# Recognition of a bacterial lipoprotein by a minibinder

The target is a bacterial lipoprotein, or possibly one domain of it.

Target sequence: MINKVRWHKPKTWGLLLIGLLLTGCSTRVIYYWLDTAIIWQLDDYFALSYSQKDLLSREVKGLMAWHRQHELPRYARDLDALAKAIASPMTPAQISTNLDAVQQSLTRTLENTIPRAVRLARTLSDDQVARFMTDRVKRQQERQHDFATQPKEQMLAEFRDKMNKRLVFWIGEVKPAQAPLVAQWAEWQYELMPPWLDFQESWTRELDRLMKQRQSPDFTRELTDLLAEGDGLMDGRFTGYTEQSRQRTVNWLSDMSQSLDLAQRTHLYSLLKGYARDFDQMTGR

Starting binder sequence: RPINESEFYRLAKLFNRKGGELTEDDLREFARRYDVDLDEVRSLGALLKFLDYILNGYPLFQAF

Predicted starting complex, target first:
């Protein structure tokens, strides 16, 4: 029975389309190229054979068809409602409700994705897995080294720059009165880096162990636990940071919503309505 | 004009050669060289970067 599995804290795979919106990616590019990009990325990681690419293509098509049918109508409705809600400042409770809806979508999408990922993973050779895992470990070590050697103020400036660019995309400009919110967000991202790097190290190590045991009858369950959540790693230490980060994000988005002038609200409204229309149009008939 | 499949693979290979980072100058030069819509090149670059993020375990909640 699954009543002890905590699905309310999903991660990685379910954020694909929502995360692409947060980066400002065109919905038309998402709709047209996502299948190809996923296949290319996994082929680059694993050096897939022709038959493995064929399997992956079928699994990605199935995932996207399911997602279009079940999730895009929800996105369209929720974005339309959000566009109307941002005409006024939003309370933390209103923000939290929207984040809950995102998390529920992530959980459902991850549940659909995992069996497909397992089917591909079980076709991989030991050499393909070693190729992938060597690169993941190298990248993880590089991130730790970069954090340890890069001056704090340089990292804060980069975090502020990234948030400023996102805000310019979503609300048209960043006003001087909004700069403290950007700086606060950057400080929180910097604060999260050490526990995140520790979590990433533990997560990568566990993935390596699971991939070496991908033929085990336990593989699906263990991969599900790792991908859905990694909180048990590090004995819950990262879970505390995740909960704090959510509370900070909710309050920060509420404060940002209160800071918007009419031009900024109008810019955001237009984008949200446009995305809602695009997702409605992309829904399968 | 939209990017075709051949141009997509060229952009993806450039992305890989650049270590998973495409600068704005890289995107503009690509768009100019192949005479394609710069906004579409930007969006595709963002798609490649996003997929690289999630497949490498970057914290997605920090993308906010």
């Amino acid at each position: 029975m699954i009543n002890k599995v905590r699905w309310h804290k999903p991660k990685t795979w379910g954020l694909l389309l929502i995360g692409l919106l947060l980066t400002g990616c065109s919905t038309r590019v998402i709709y047209y190229w996502l299948d190809t990009a996923i296949i290319w990325q996994l082929d680059d990681y694993f050096a897939l054979s022709y038959s493995q690419k064929d399997l992956l293509s079928r699994e990605v098509k199935g995932l996207m068809a399911w997602h279009r049918q079940h999730e895009l109508p929800r996105y369209a409705r929720d974005l339309d409602a959000l566009a109307k809600a941002i005409a006024s400042p939003m309370t933390p409770a209103q923000i939290s409700t929207n984040l809950d809806a995102v998390q529920q979508s992530l959980t459902r999408t991850l549940e659909n994705t995992i069996p497909r990922a397992v089917r591909l993973a079980r076709t991989l050779s030991d050499d393909q897995v070693a190729r992938f895992m060597t690169d993941r470990v190298k990248r993880q070590q590089e991130r730790q080294h970069d954090f340890a050697t890069q001056p704090k103020e340089q990292m804060l400036a980069e975090f502020r720059d990234k948030m400023n660019k996102r805000l310019v995309f979503w609300i048209g400009e960043v006003k001087p009165a909004q700069a403290p919110l950007v700086a606060q967000w950057a400080e929180w991202q910097y604060e999260l880096m050490p526990p995140w790097l520790d979590f990433q190290e533990s997560w990568t190590r566990e993935l390596d162990r699971l991939m070496k045991q991908r033929q085990s009858p336990d593989f699906t369950r263990e991969l599900t636990d790792l991908l859905a959540e990694g909180d048990g790693l590090m004995d819950g230490r990262f879970t505390g940071y995740t909960e704090q980060s959510r509370q900070r994000t909710v309050n920060w988005l509420s404060d940002m919503s209160q800071s918007l002038d009419l031009a900024q609200r109008t810019h955001l409204y237009s984008l949200l309505k446009g995305y809602a229309r695009d997702f409605d149009q992309m829904t399968g008939r | 004009r939209p990017i075709n499949e051949s141009e997509f693979y060229r952009l993806a290979k450039l992305f890989n050669r650049k270590g998973g980072e495409l600068t704005e100058d890289d995107l503009r030069e690509f768009a100019r060289r192949y005479d394609v819509d710069l906004d579409e090149v930007r969006s595709l670059g963002a798609l490649l970067k996003f997929l690289d993020y999630i497949l490498n375990g970057y914290p997605l909640f920090q993308a906010f």

All structures and binding outcomes described here are computational predictions, and none comes from an assay.

## Helix 3 and the loop that follows it

The first mutant carries L47P in binder helix 3, and the modelled interface deteriorates sharply. In the parent, meaning the best design so far, L47 lies against target L20, W33, L34 and A37. The mutant cannot be placed reliably on the target, so its contacts are unknown. Proline lacks the amide hydrogen that a helix needs, and it probably distorts helix 3 as well as removing a well-fitted nonpolar side chain. Leucine stays.

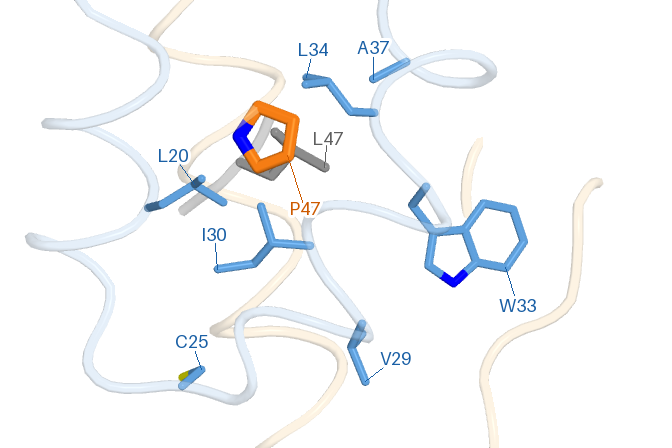
L47P among target L20, V29, W33, L34 and A37, with the old side chain in gray, the new one in orange and target residues in blue. These views use one predicted model apiece and draw its polar contacts as dashes; some don't hold up in repeat predictions, and the text doesn't count them.

With Y58M, in the binder's C-terminal loop, the modelled interface is essentially unchanged. The tyrosine rests against target R143 and hydrogen-bonds to it. Methionine gives up that bond but still touches R143 and reaches target W196 and Q200, while binder I3 meets target W33. The added packing may offset the lost bond. The substitution is not kept.

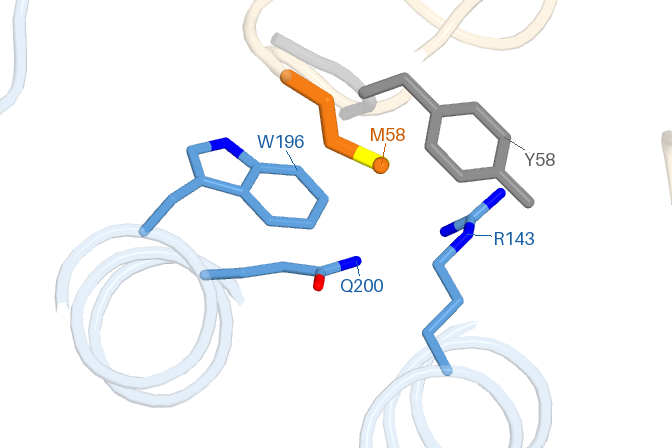
Y58M beside target R143, W196 and Q200.

The next mutant has L51R in helix 3, and its modelled interface deteriorates. Binder L51 occupies a nonpolar patch formed by target L16, L34, A37 and I38. Arginine instead lies along target W40 and Q41, with a hydrogen bond to Q41 and a salt bridge to D44. The binder shifts, losing the hydrogen bonds from its L48 backbone to target Q41 and from its D52 and N56 to target Y45. The new polar contacts apparently cannot repay these losses, and the parent stands.

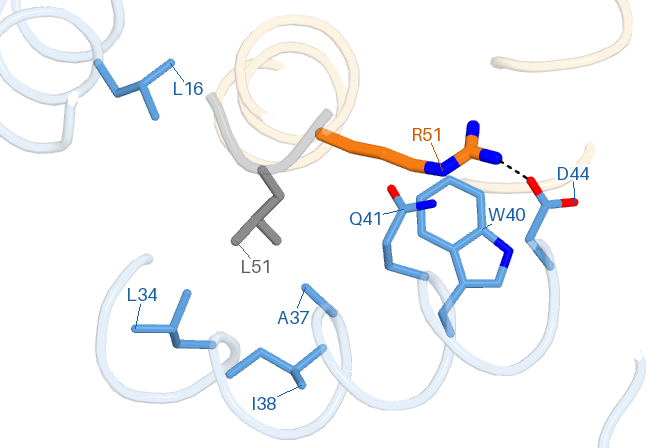
L51R with target L16, L34, A37, I38, W40, Q41 and D44.

## Helices 1 and 3 along the target's W33 to D44 stretch

E5D, in binder helix 1, leaves the modelled interface much as it was. Either acid touches target W33, so the extra methylene of glutamate seems to matter little. Elsewhere, target R136 exchanges a hydrogen bond with binder N56 for one with the backbone of binder L55. The parent retains E5.

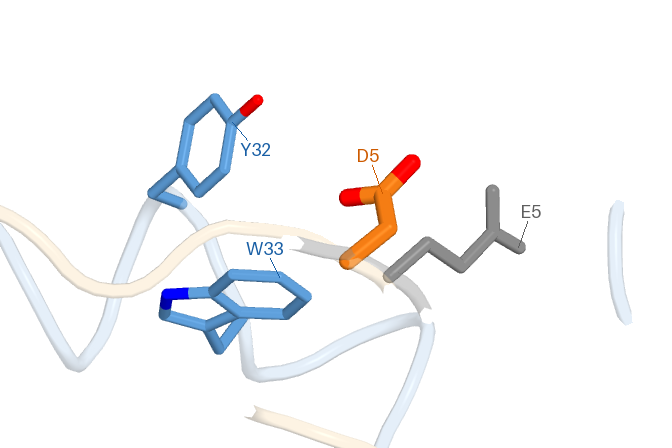
E5D next to target Y32 and W33.

When helix 3 takes L51Y, the modelled interface deteriorates. Tyrosine keeps leucine's contacts with target L16, A37 and I38, reaches Q41 and hydrogen-bonds to the backbone of L34. Yet the binder shifts again. Its L48 now touches target Q41 without the backbone hydrogen bond, and its N56 loses the bond to target Y45. Arginine and tyrosine are both longer and more polar than leucine, which suggests that this site needs a compact nonpolar residue to keep neighbouring bonds aligned. L51 remains.

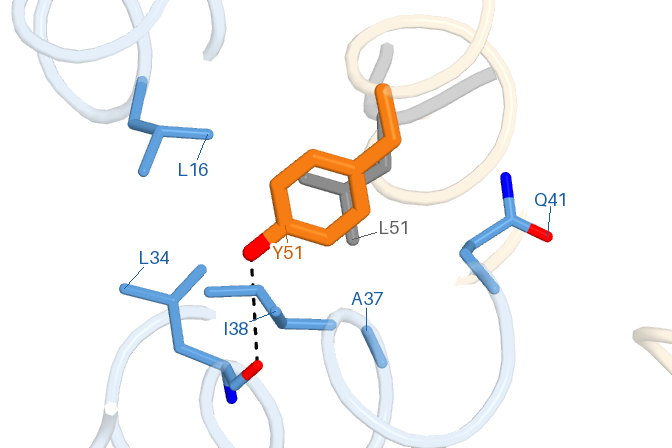
L51Y among target L16, L34, A37, I38 and Q41.

The substitution K13R, in helix 1, makes no appreciable difference to the modelled interface. Both side chains are positive, and both only graze target W40. The backbone of binder L55 gains a hydrogen bond to target R136, and binder L51 loses contact with target L34, with no evident net effect. Position 13 appears peripheral and remains lysine.

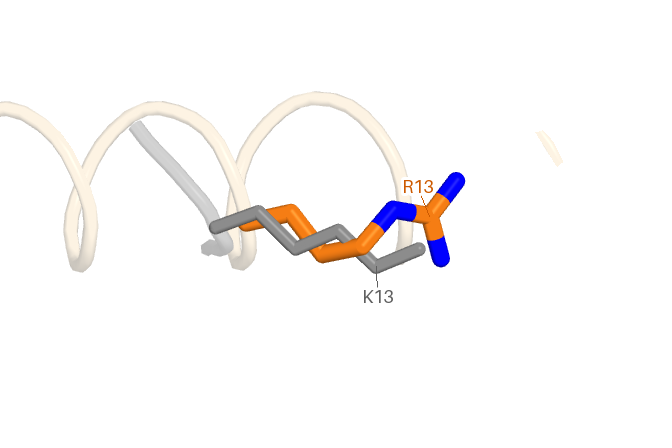
K13R on the binder, with no target residue near enough to be drawn.

The next mutant combines L44I in helix 3 with Y58K in the C-terminal loop, and the modelled interface improves. Binder L44 touches target V29 and W33, whereas isoleucine keeps only W33. Lysine at 58 loses the tyrosine's hydrogen bond to target R143 and merely brushes R143 and W196. Meanwhile, binder I3 settles against target W33, and the binder L55 backbone bonds to target R136. The thinner contacts at the substituted positions do not explain the gain, and neither substitution is tested alone, so neither can take the credit. Both pass into the new parent.

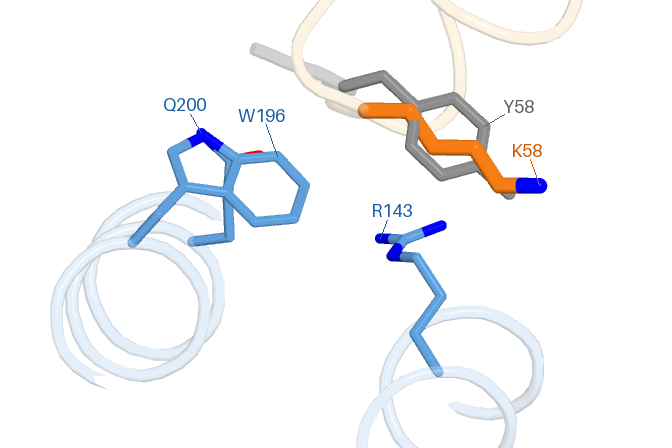
Y58K with target R143, W196 and Q200.

On this parent, N16K in helix 1 improves the modelled interface further. The asparagine touches only target W40. Lysine preserves that contact and extends to target D44, forming a salt bridge. Its methylene chain can lie along an indole ring while its charged tip meets a carboxylate, a likely reason for the gain. Nearby, binder L51 replaces L55 in contact with target Q41, and binder I3 eases away from target W33. L51R also reaches D44, but K16 does so without abandoning a nonpolar patch. It is carried forward.

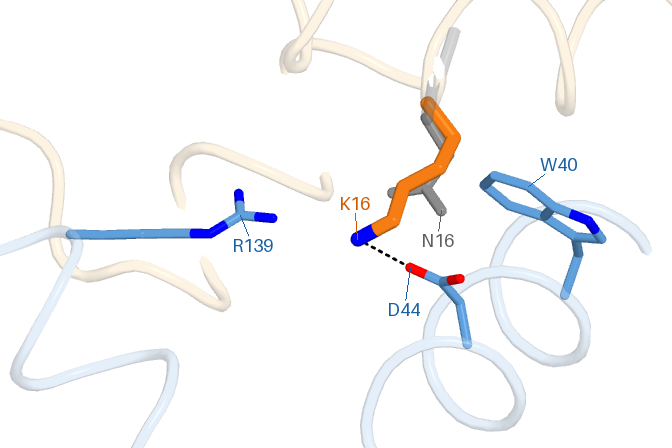
N16K near target W40, D44 and R139.

## The flank of helix 3 and the terminal loops

F50E, in helix 3, leaves the modelled interface about level with the parent's. The phenyl ring covers target L16, G19 and L20, while glutamate touches only L20. Binder L55, K58 and Q62 also lose their respective contacts with target L42, R143 and F159, and binder K16 approaches the like charge of target R131. These changes look unfavorable, so the contacts do not account for the tolerance. Position 50 seems less demanding than its neighbour 51, though the parent keeps phenylalanine.

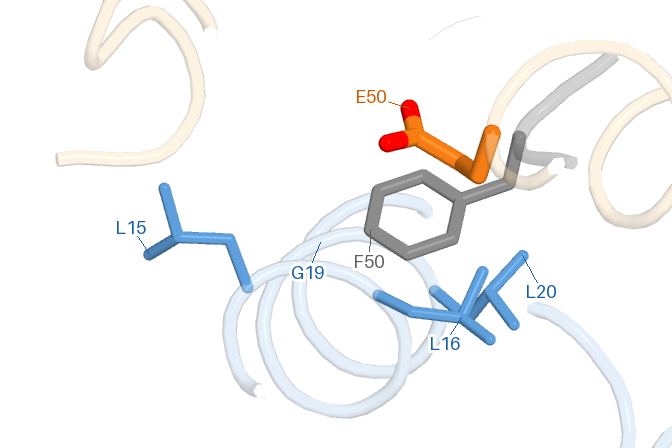
F50E opposite target L15, L16, G19 and L20.

With F61W in the C-terminal loop, the modelled interface improves. In the parent, F61 sits among target Q189, L192, M193 and W196. Tryptophan holds all of these but M193 and adds a hydrogen bond to Q189. An indole offers both a broad aromatic face and an NH donor, which plausibly suits this partly polar surface. The backbone of binder G57 also gains a bond to target W196. Together these appear to outweigh the loss of packing between binder N56 and target R139, and the approach of binder K49 to the similarly charged target K162. W61 joins the parent.

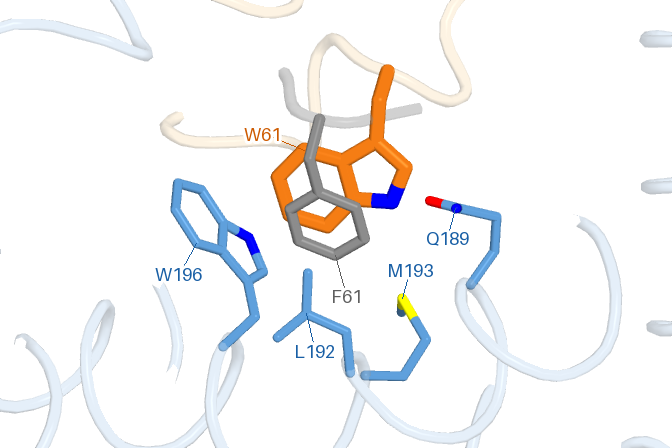
F61W among target Q189, L192, M193 and W196.

In the binder's N-terminal loop, I3V has no clear effect on the modelled interface. Isoleucine only skims target W33, and valine, though smaller, makes fuller contact with it. Both are branched and nonpolar, and closer packing at this edge seems to count for little. The substitution is set aside.

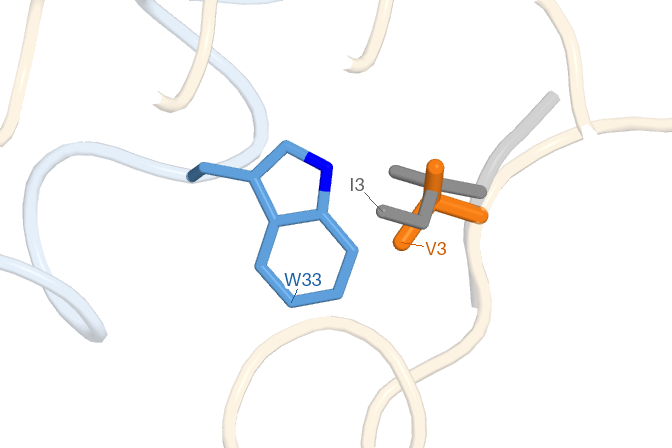
I3V beside target W33.

## Helix 1 and the polar residues of helix 3

A mutant pairing F8Y in helix 1 with N56S in helix 3 shows a large deterioration of the modelled interface. Tyrosine at 8 keeps the phenylalanine's contacts with target W33, T36 and A37. Binder N56 hydrogen-bonds to target Y45 and, through its backbone, to R143, whereas serine makes neither bond and has only glancing contact with Y45, R136 and R139. The backbone bonds from binder L48 to target Q41 and from binder G57 to target W196 also disappear. The contacts point toward the shorter side chain at 56, but a cost from the new hydroxyl at 8 cannot be excluded. Neither substitution is kept.

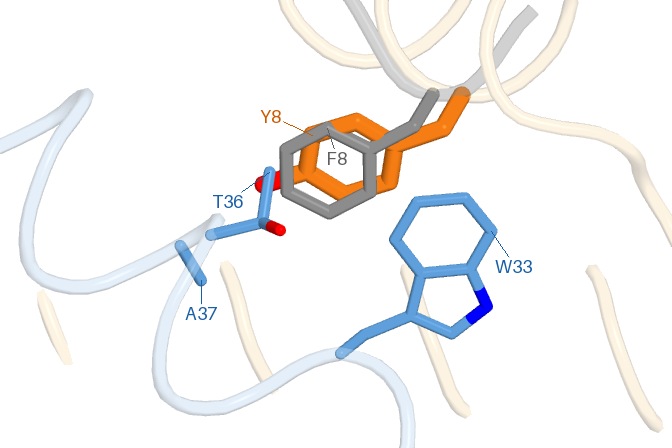
F8Y against target W33, T36 and A37.

With S43I, early in helix 3, the modelled interface deteriorates. Serine fits against target C25 and V29 and hydrogen-bonds to the backbone of S26, in a target loop. Isoleucine touches all of these and I30 too, but its side chain cannot make the bond. Binder F50 loses target L16, and binder G57 loses its bond to target W196, although binder Q62 gains target M193 and binder K49 draws away from target K162. A small hydroxyl that satisfies the loop backbone seems worth more here than added nonpolar bulk. S43 stays.

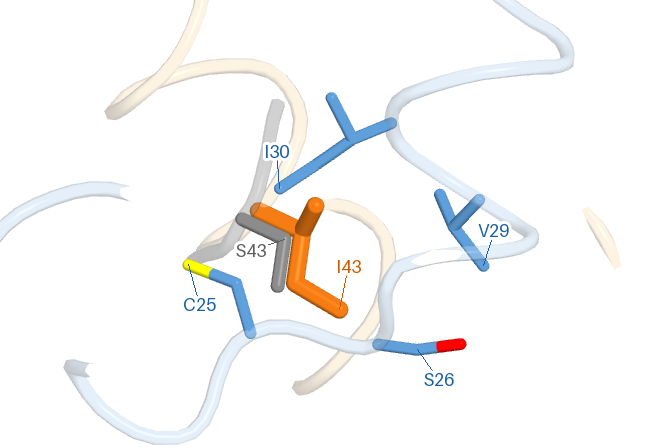
S43I with target C25, S26, V29 and I30.

The substitution D52A, also in helix 3, causes the modelled interface to deteriorate severely. Aspartate hydrogen-bonds to target Y45, while alanine scarcely reaches Y45 or Q41. The bond from binder G57 to target W196 is lost as well. Binder E40 trades contact with target V29 for a salt bridge to R28, and binder K49 moves away from target K162, but these changes evidently fail to compensate. The carboxylate probably works with binder N56 to hold this end of the helix against Y45. The parent keeps D52.

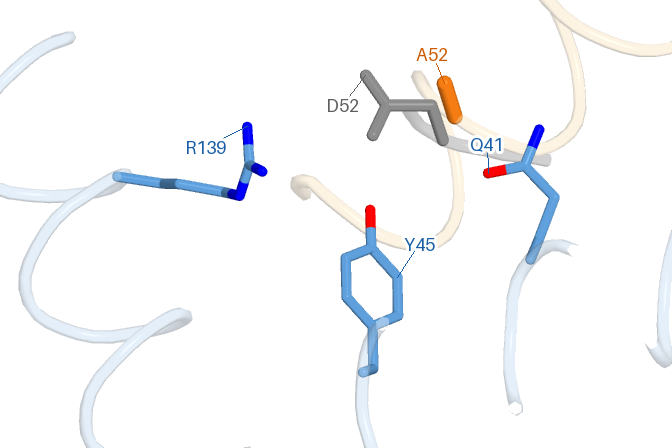
D52A near target Q41, Y45 and R139.

## The interface as a whole

The best design in the series carries N16K, L44I, Y58K and F61W. Its modelled interface is greatly improved over that of the starting binder and is predicted with confidence.

Final binder sequence: RPINESEFYRLAKLFKRKGGELTEDDLREFARRYDVDLDEVRSIGALLKFLDYILNGKPLWQAF

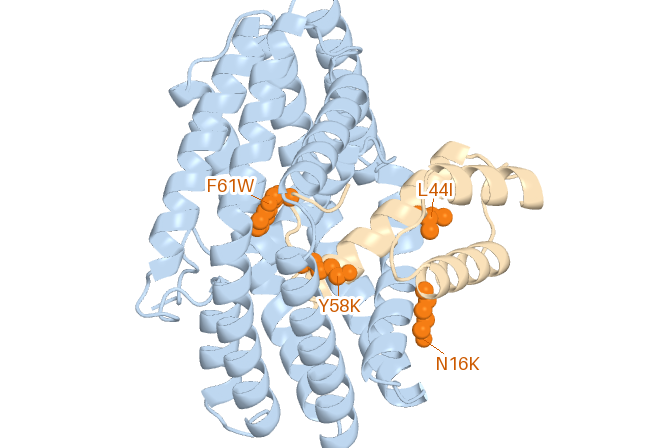
The whole final complex, with the target in pale blue, the binder in pale orange and the side chains that differ from the start as orange spheres.

The predictions favor an unbroken helix 3 with leucines at binder positions 47 and 51, facing the nonpolar target surface from W33 to I38. Helix 1 lies alongside, with F8, Y9 and A12 covering the target stretch from W33 to W40. Around this core, the models prefer well-placed polar groups: serine at 43 for the target S26 backbone, aspartate at 52 and probably asparagine at 56 for target Y45, and lysine at 16 for target W40 and D44. In the C-terminal loop they favor tryptophan at 61, an aromatic residue that can also bond to target Q189. Binder I44 and K58 are favored as a pair, while positions 3, 5, 13 and 50 tolerate the substitutions tried.

The predictions argue against proline within helix 3, long polar residues at 51, nonpolar bulk at 43 and trimming the side chains that bond to target Y45. New contacts are expected to help most when they leave the nonpolar core and its flanking hydrogen bonds in place.